The target is segregation and condensation protein B from the Mycoplasma mycoides group.

Target sequence: MNLQYSAIIEGLLFIYGDDGLSLLDIQSVLENLKPTEIKEIIIELNKKYLADQSTAFCIQTYKKNNYRLQTKPELHPYFAKLEQYNENKKLSHSTIEVLSIIAYKQPITKQSIEEIRNVDCSYQLHKLREKKLIKVIGKDLENNRSNLYAITDNFFKVFNIKGGIEELPVISEQDIKQAIQNNNEQKQAQQAVDLYGNVEDFNLDNQNN

Starting minibinder sequence: VNQMILALLVRLAIALLRAAQENYPSPEVDDLQRRYNEALKEPDPDKMNRNIPDILAEIIDYMERMAEEEERQ

The predicted pose of the binder on its target:
């Protein structure tokens, strides 16, 4: 078994989580493998998981030729304890960073968020979508065709902003392009202090809104 | 956290604190505002980078709890 192919399949299943992948999706990445070869790799990978009690994962097959990475059922009672506890728990620092970027630089792609943060944001985007704080509003038609993310109306409902969506800054496409450009030009702590201490920065939105 | 991200965090915190004070005034929001003001005075940038996201997380949690209480009515 080619260990590199096994690692690629494992990583794909991890990234796509509960949504899973079809056999054809996996083959589109591993174009030189037959469907039977991909199935064999998945079977062997799952055998390794099930044989090793020190691991948390297994692979579920569903709807004929669809696969997803799951946690082992015998561990679910432990995870359920944490989920009940975490219903009252705050969003992580990383997730809040991504939320703040989207709030003020929307519409924005995953790639652009990752360029700002220098780290993957797949989990944070999933979490924010799960909480219905962000949504996909389209695709960037430039080179990537990546999803464009924006804040939802539900974000304003959750925070009880009854006066409407206008209470957050409305950022034009020109302002978004300029803000992306400025990412590398404005790095000083003094500018951060100026943003929260300077009332004029907050009044930029009052002109037409 | 880089300086641009910190600026965005600070800006979001101001916006959400204002929303909380306007829509759900309480001693808890007053405490969050006071702690936010103290975090902005922190001279150590590493501590400030940790404190601002913590406070923002608490504001979001507060607003979610208040929205849930309204939904129960």
């Amino acid at each position: 078994m080619n260990l590199q192919y096994s690692a690629i399949i494992e990583g794909l299943l991890f990234i796509y989580g509960d949504d899973g992948l079809s056999l054809l999706d996996i083959q589109s990445v591993l174009e030189n493998l037959k469907p039977t070869e991909i199935k064999e790799i998945i079977i062997e990978l799952n055998k390794k998981y099930l044989a090793d009690q020190s691991t948390a994962f297994c692979i579920q097959t569903y709807k004929k030729n669809n696969y997803r990475l799951q946690t082992k059922p015998e561990l679910h009672p432990y995870f359920a304890k944490l989920e009940q506890y975490n219903e009252n728990k705050k969003l992580s620092h990383s997730t809040i960073e991504v939320l703040s970027i989207i709030a003020y630089k929307q519409p924005i792609t995953k790639q652009s968020i990752e360029e700002i943060r220098n780290v993957d944001c797949s989990y944070q985007l999933h979490k924010l979508r799960e909480k219905k704080l962000i949504k996909v509003i389209g695709k960037d038609l430039e080179n990537n065709r990546s999803n464009l993310y924006a804040i939802t109306d539900n974000f304003f409902k959750v925070f009880n902003i009854k006066g409407g969506i206008e209470e957050l800054p409305v950022i034009s496409e020109q302002d978004i392009k300029q803000a992306i450009q400025n990412n590398n030009e404005q790095k000083q702590a003094q500018q951060a202090v100026d943003l929260y201490g300077n009332v004029e920065d907050f009044n930029l939105d009052n002109q037409n809104n | 956290v880089n300086q641009m991200i910190l600026a965005l965090l600070v800006r979001l915190a101001i916006a959400l604190l204002r929303a909380a004070q306007e829509n759900y005034p309480s001693p808890e929001v007053d405490d969050l505002q006071r702690r936010y003001n103290e975090a902005l005075k922190e001279p150590d940038p590493d501590k400030m980078n940790r404190n601002i996201p913590d406070i923002l997380a608490e504001i979001i949690d507060y607003m979610e709890r208040m929205a849930e209480e309204e939904e129960r009515q």

All structures and outcomes described here are computed predictions, and none has been measured experimentally.

## Design 1: p.Tyr24Ser + p.Ala57Phe

In the starting binder, loop residue Tyr24 grazes target Asn160, and Ala57 in helix 3 rests against target Lys90. The variant is predicted to bind far more loosely than the start, which remains the current lead. Phe57 reaches target Lys90, Leu91 and Ile96, but the binder shifts and its Leu12 leaves target Leu99. The ring may be too bulky here, although neither substitution is tested alone.

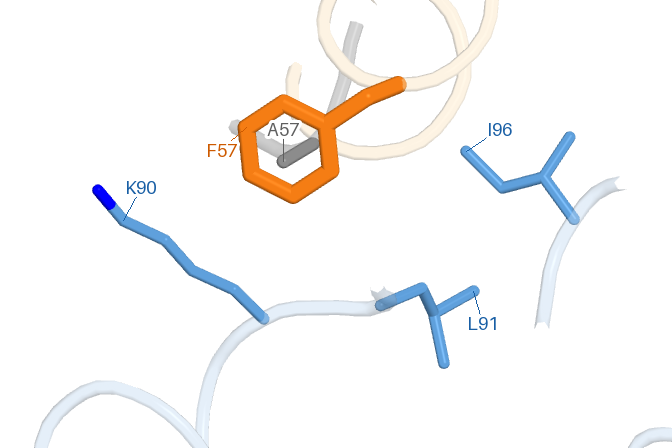
Binder p.Ala57Phe, with the old side chain gray, the new one orange, and target Lys90, Leu91 and Ile96 blue. Each close-up shows one of several predicted models, with close polar atoms joined by dashes; some don't hold up in repeat predictions, and the text doesn't count them.

## Design 2: p.Ile5His + p.Ala19His

Both positions lie in binder helix 1, where Ile5 nestles among target Glu97, Ile101, Ile116 and Arg117, and Ala19 meets target Ile161. With both histidines in place, predicted engagement is far worse than for the current lead. No reliable binding arrangement emerges, perhaps because polar rings are poor replacements for aliphatic side chains beside the target's isoleucines.

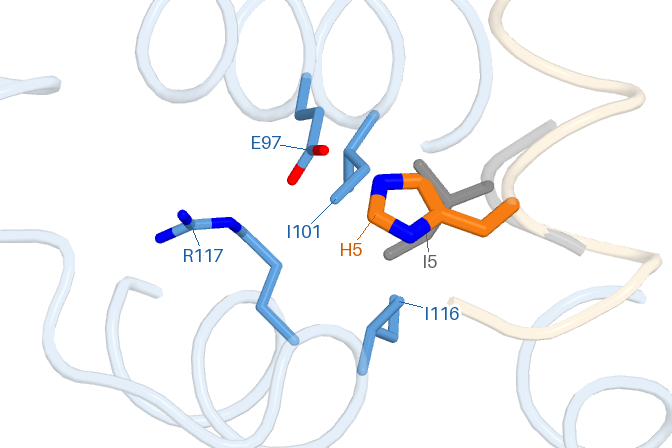
Binder p.Ile5His, superimposed on the earlier pose, with target Glu97, Ile101, Ile116 and Arg117.

## Design 3: p.Met63Leu

Consider p.Met63Leu, at a helix 3 position touching target Phe159. It leaves predicted binding about the same and is not retained. Although the binder moves, Leu63 still meets that ring, suggesting that either hydrophobic side chain serves.

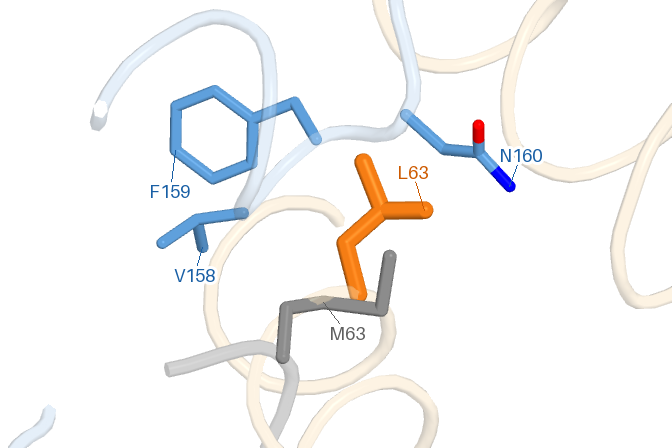
Binder p.Met63Leu beside target Val158, Phe159 and Asn160.

## Design 4: p.Val1Lys + p.Ile5His

The binder's terminal Val1 only brushes target Glu97, whereas Ile5 fills the site beside target Ile101 and Ile116. In the prediction, this mutant looks like a large step backward. It cannot be placed on the target with confidence. Suspicion falls on His5, shared with design 2, though it never appears alone.

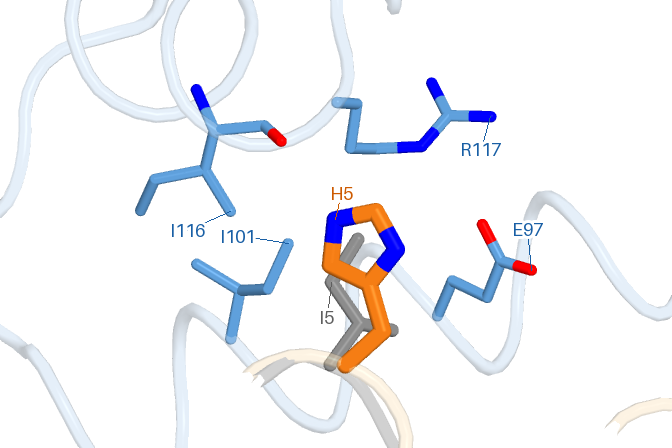
Binder p.Ile5His, overlaid on the earlier pose, among target Glu97, Ile101, Ile116 and Arg117.

## Design 5: p.Gln3Phe

Gln3, early in binder helix 1, makes no persistent contact with the target. After p.Gln3Phe, the modelled interface is plausibly more stable, and this design becomes the current lead. In an altered pose, Phe3 lies against target Glu173, Ile176, Lys177 and Ile180, probably covering both the isoleucines and the nonpolar stems of the charged residues. Binder Leu6 and Ala7 also gain contacts in this region, while Leu12 parts from target Tyr104.

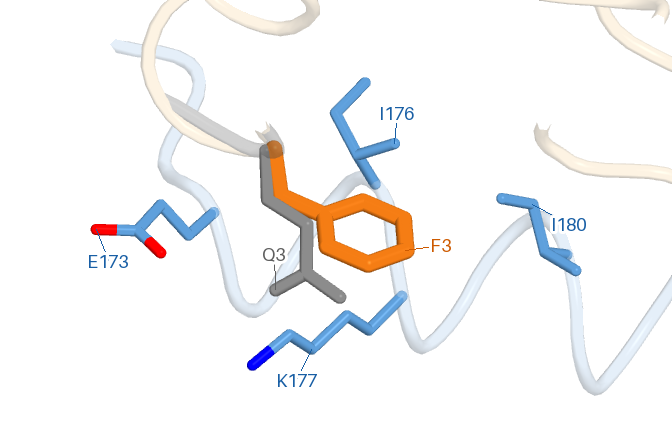
Binder p.Gln3Phe, with the old binder superimposed on the new pose, beside target Glu173, Ile176, Lys177 and Ile180.

## Design 6: p.Arg11Tyr + p.Ile60Tyr

Binder Arg11 in helix 1 makes a backbone hydrogen bond to target Tyr104 and touches Val170 and Ile171; Ile60 in helix 3 contacts target Leu91 and Phe159. Binding is expected to be far looser than for the current lead. Tyr11 keeps the hydrogen bond and Tyr60 additionally reaches target Leu133 and Val158, but binder Phe3 loses target Glu173, Ile176 and Lys177 as the pose changes. One or both rings may lever it away.

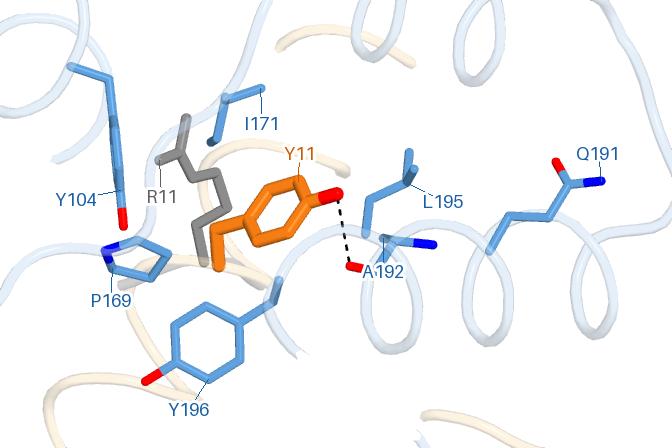
Binder p.Arg11Tyr, with the old binder overlaid on the new pose, near target Tyr104, Pro169, Ile171 and Tyr196.

## Design 7: p.Arg50Lys + p.Leu56Lys

In binder helix 3, Arg50 skims target His93 and Leu56 sits against target Ile96. With both lysines in place, the target is predicted to be engaged far less well. No dependable pose is available to inspect, but placing a charge against target Ile96 seems costlier than the conservative exchange at position 50.

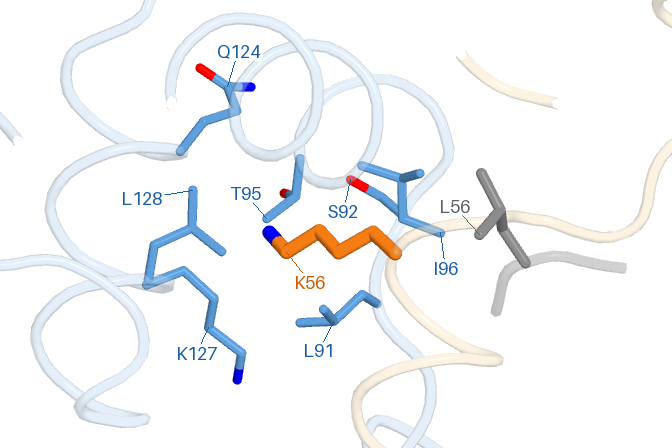
Binder p.Leu56Lys, superimposed on the earlier pose, near target Leu91, Ile96 and Lys127.

## Design 8: p.Ile60Gln + p.Met63Arg

Binder Ile60 and Met63 both contact target Phe159, and Ile60 also meets target Leu91. Replacing the pair worsens predicted binding greatly. The binder's placement becomes uncertain, plausibly because polar and charged side chains cover this hydrophobic patch poorly.

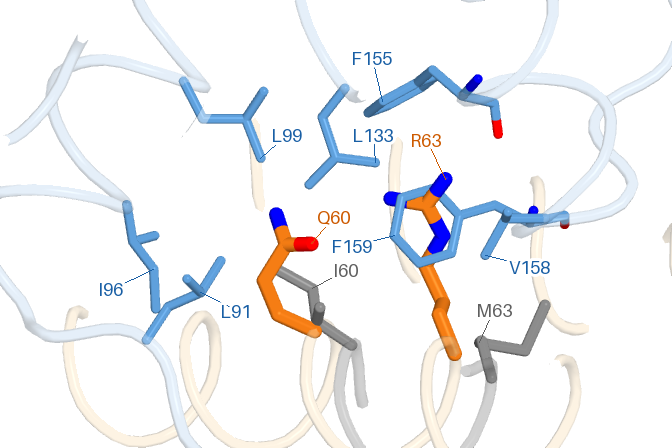
Binder p.Ile60Gln + p.Met63Arg, overlaid on the earlier pose, near target Leu91, Val158 and Phe159.

## Design 9: p.Ala15Trp + p.Pro43Val

Binder Ala15 in helix 1 touches target Leu168, while loop residue Pro43 meets target Asn183 and forms a backbone hydrogen bond to Asn184. The computed result looks like a draw, and the current lead stands. Trp15 extends to target Phe155, Phe156, Ile161 and Ile165, but Val43 lacks the hydrogen bond and binder Leu16 loses target Ile161. Gains and losses may cancel.

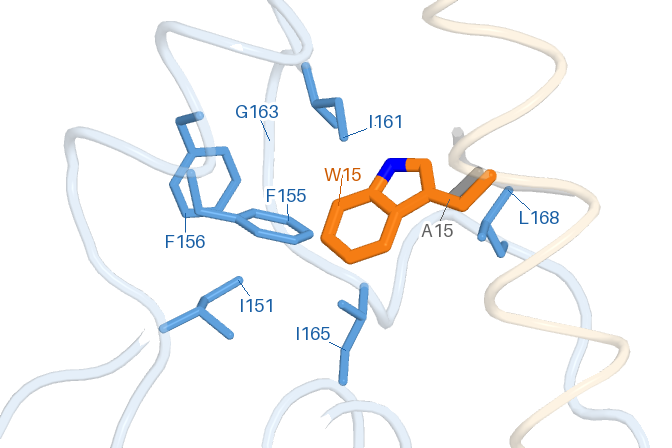
Binder p.Ala15Trp among target Phe155, Phe156, Ile161, Ile165 and Leu168.

## Design 10: p.Ile5Val + p.Ala7Ser

Binder Ile5 contacts target Glu97, Ile101, Ile116 and Arg117, and nearby Ala7 touches target Ile171 and Ser172. After these substitutions, the modelled interface is plausibly less stable than the current lead's. The binder repositions, with Val5 retaining only target Glu97 and Ser7 meeting target Ile176. Valine may be too short for its site, although the polar serine could also contribute.

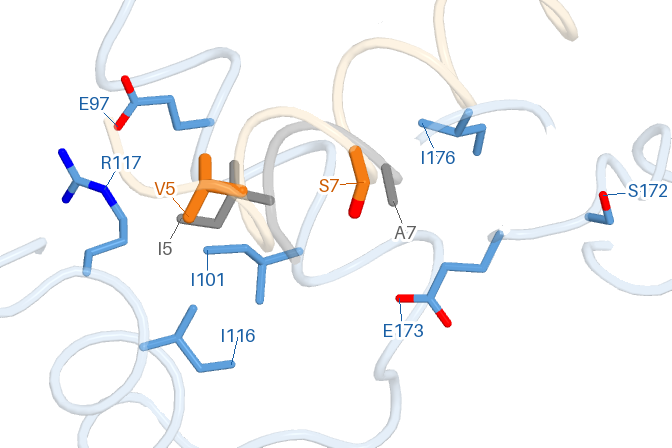
Binder p.Ile5Val + p.Ala7Ser with target Glu97, Ile101, Ile116, Ser172 and Ile176.

## Design 11: p.Ile5Tyr + p.Lys47Asp

Binder Ile5, in the same site, now changes alongside Lys47, a helix 3 residue without lasting target contact. Predicted binding is far looser than for the current lead. Tyr5 keeps target Glu97 and Ile101 but loses Ile116 and Arg117, suggesting that the ring fits poorly. Asp47 stays off the interface, though an indirect effect of its reversed charge remains possible.

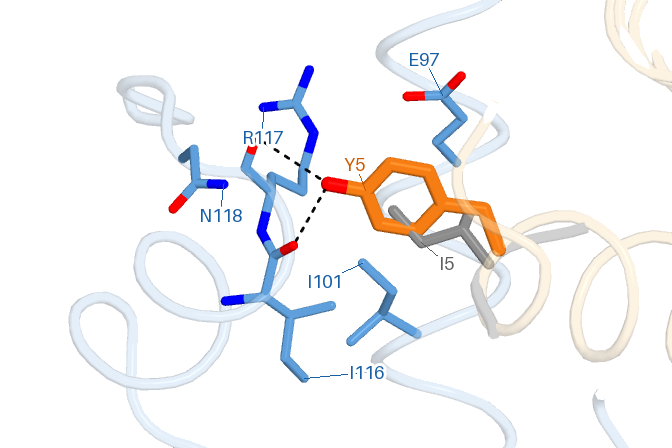
Binder p.Ile5Tyr beside target Glu97, Ile101, Ile116 and Arg117.

## Design 12: p.Leu16Ile

Leu16 in binder helix 1 touches target Phe159 and Ile161. With isoleucine in place, predicted engagement roughly matches the current lead, which is kept. Ile16 holds only target Phe159, while binder Ile60 gains target Ile96, so the change in branching appears tolerable.

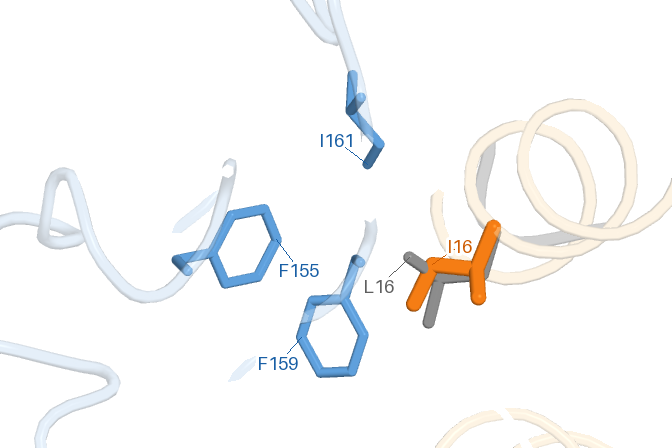
Binder p.Leu16Ile near target Phe155, Phe159 and Ile161.

## Design 13: p.Met63Leu + p.Ala67His

Consider this pair in binder helix 3, where Met63 contacts target Phe159 and Ala67 contacts target Val158. It improves predicted binding and joins Phe3 in the current lead. Leu63 preserves its contact, while His67 spans target Lys157 and Val158; binder Leu8 and Leu12 also gain target Lys105 and Tyr104, respectively. Histidine's longer reach may explain the benefit, since Leu63 alone is neutral in design 3, although that comparison lacks Phe3.

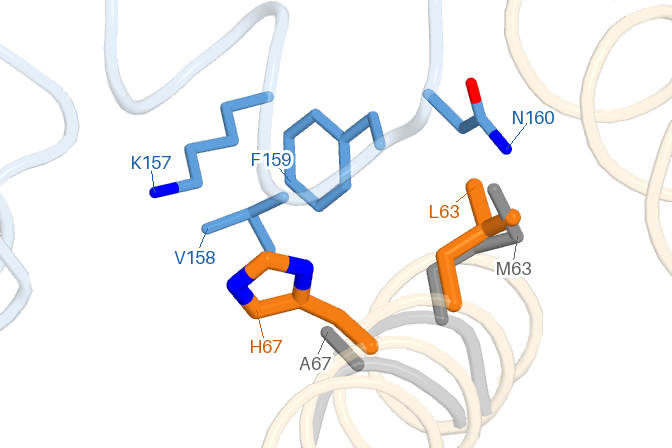
Binder p.Met63Leu + p.Ala67His beside target Lys157, Val158, Phe159 and Asn160.

## Design 14: p.Arg11Ala + p.Pro43Gly

Binder Arg11 now touches target Tyr104 and Val170, with hydrogen bonds to Tyr104 and the Leu168 backbone; Pro43 rests on target Asn183 and Asn184. The mutant looks like an improvement in the prediction and becomes the current lead. Ala11 keeps its backbone hydrogen bond to target Tyr104 and meets Pro169 and Ile171, while Gly43 scarcely reaches the target. A smaller side chain may let helix 1 settle, or glycine may relax the loop; their contributions cannot be separated.

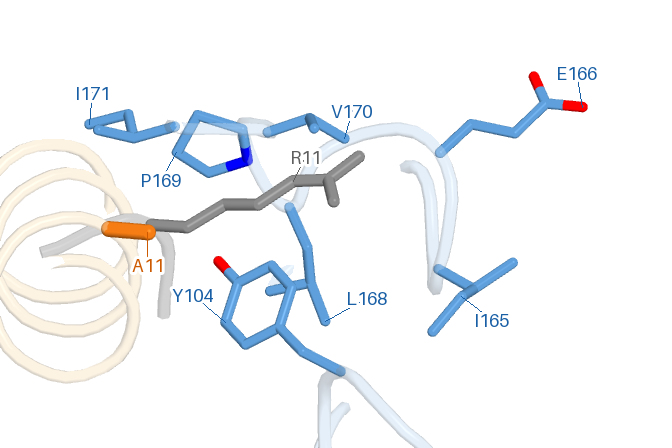
Binder p.Arg11Ala near target Tyr104, Leu168, Pro169, Val170 and Ile171.

## Design 15: p.Val10Tyr + p.Asp61Pro

Binder Val10 in helix 1 touches target Ile176, whereas Asp61 in helix 3 has no consistent target partner. After both substitutions, the modelled interface is plausibly as stable as before, and neither is kept. Tyr10 still meets target Ile176, and Pro61 remains unengaged. Proline usually disrupts helices, and the contacts do not explain its tolerance here.

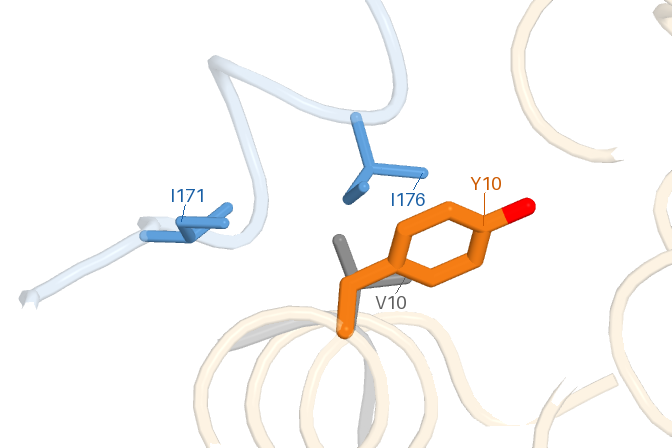
Binder p.Val10Tyr beside target Ile171 and Ile176.

## What the predictions favor

Design 14 is the best overall and is predicted to bind far better than the start. It carries p.Gln3Phe + p.Arg11Ala + p.Pro43Gly + p.Met63Leu + p.Ala67His.

Final sequence: VNFMILALLVALAIALLRAAQENYPSPEVDDLQRRYNEALKEGDPDKMNRNIPDILAEIIDYLERMHEEEERQ

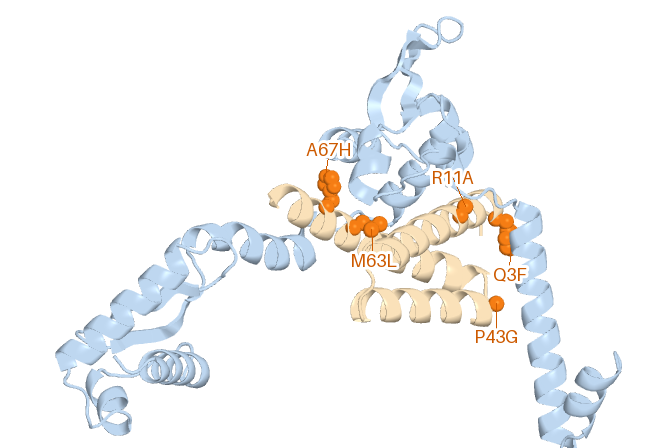
The final complex, with the target pale blue, the binder pale orange, and side chains that differ from the start as orange spheres.

The predictions favor a largely hydrophobic interface carried by binder helices 1 and 3. Helix 1 is best served by phenylalanine at position 3, against target Glu173 and Lys177, and by isoleucine at position 5, beside target Ile101 and Ile116. Position 16 accepts leucine or isoleucine, and alanine at 11 is favored together with glycine at 43.

In helix 3, the predictions favor aliphatic side chains at 56, 60 and 63, covering target Ile96, Leu91 and Phe159, with histidine at 67 alongside Leu63. Binder Asp54 hydrogen-bonds to target His93 and Glu64 forms a salt bridge with target Lys131, although neither is varied.

The paired substitutions suggest avoiding polar or charged residues at 5, 56, 60 and 63, a shorter side chain at 5, and bulky rings at 5, 57 and 60. Extra local contact is not enough in itself, particularly when it displaces the binder elsewhere.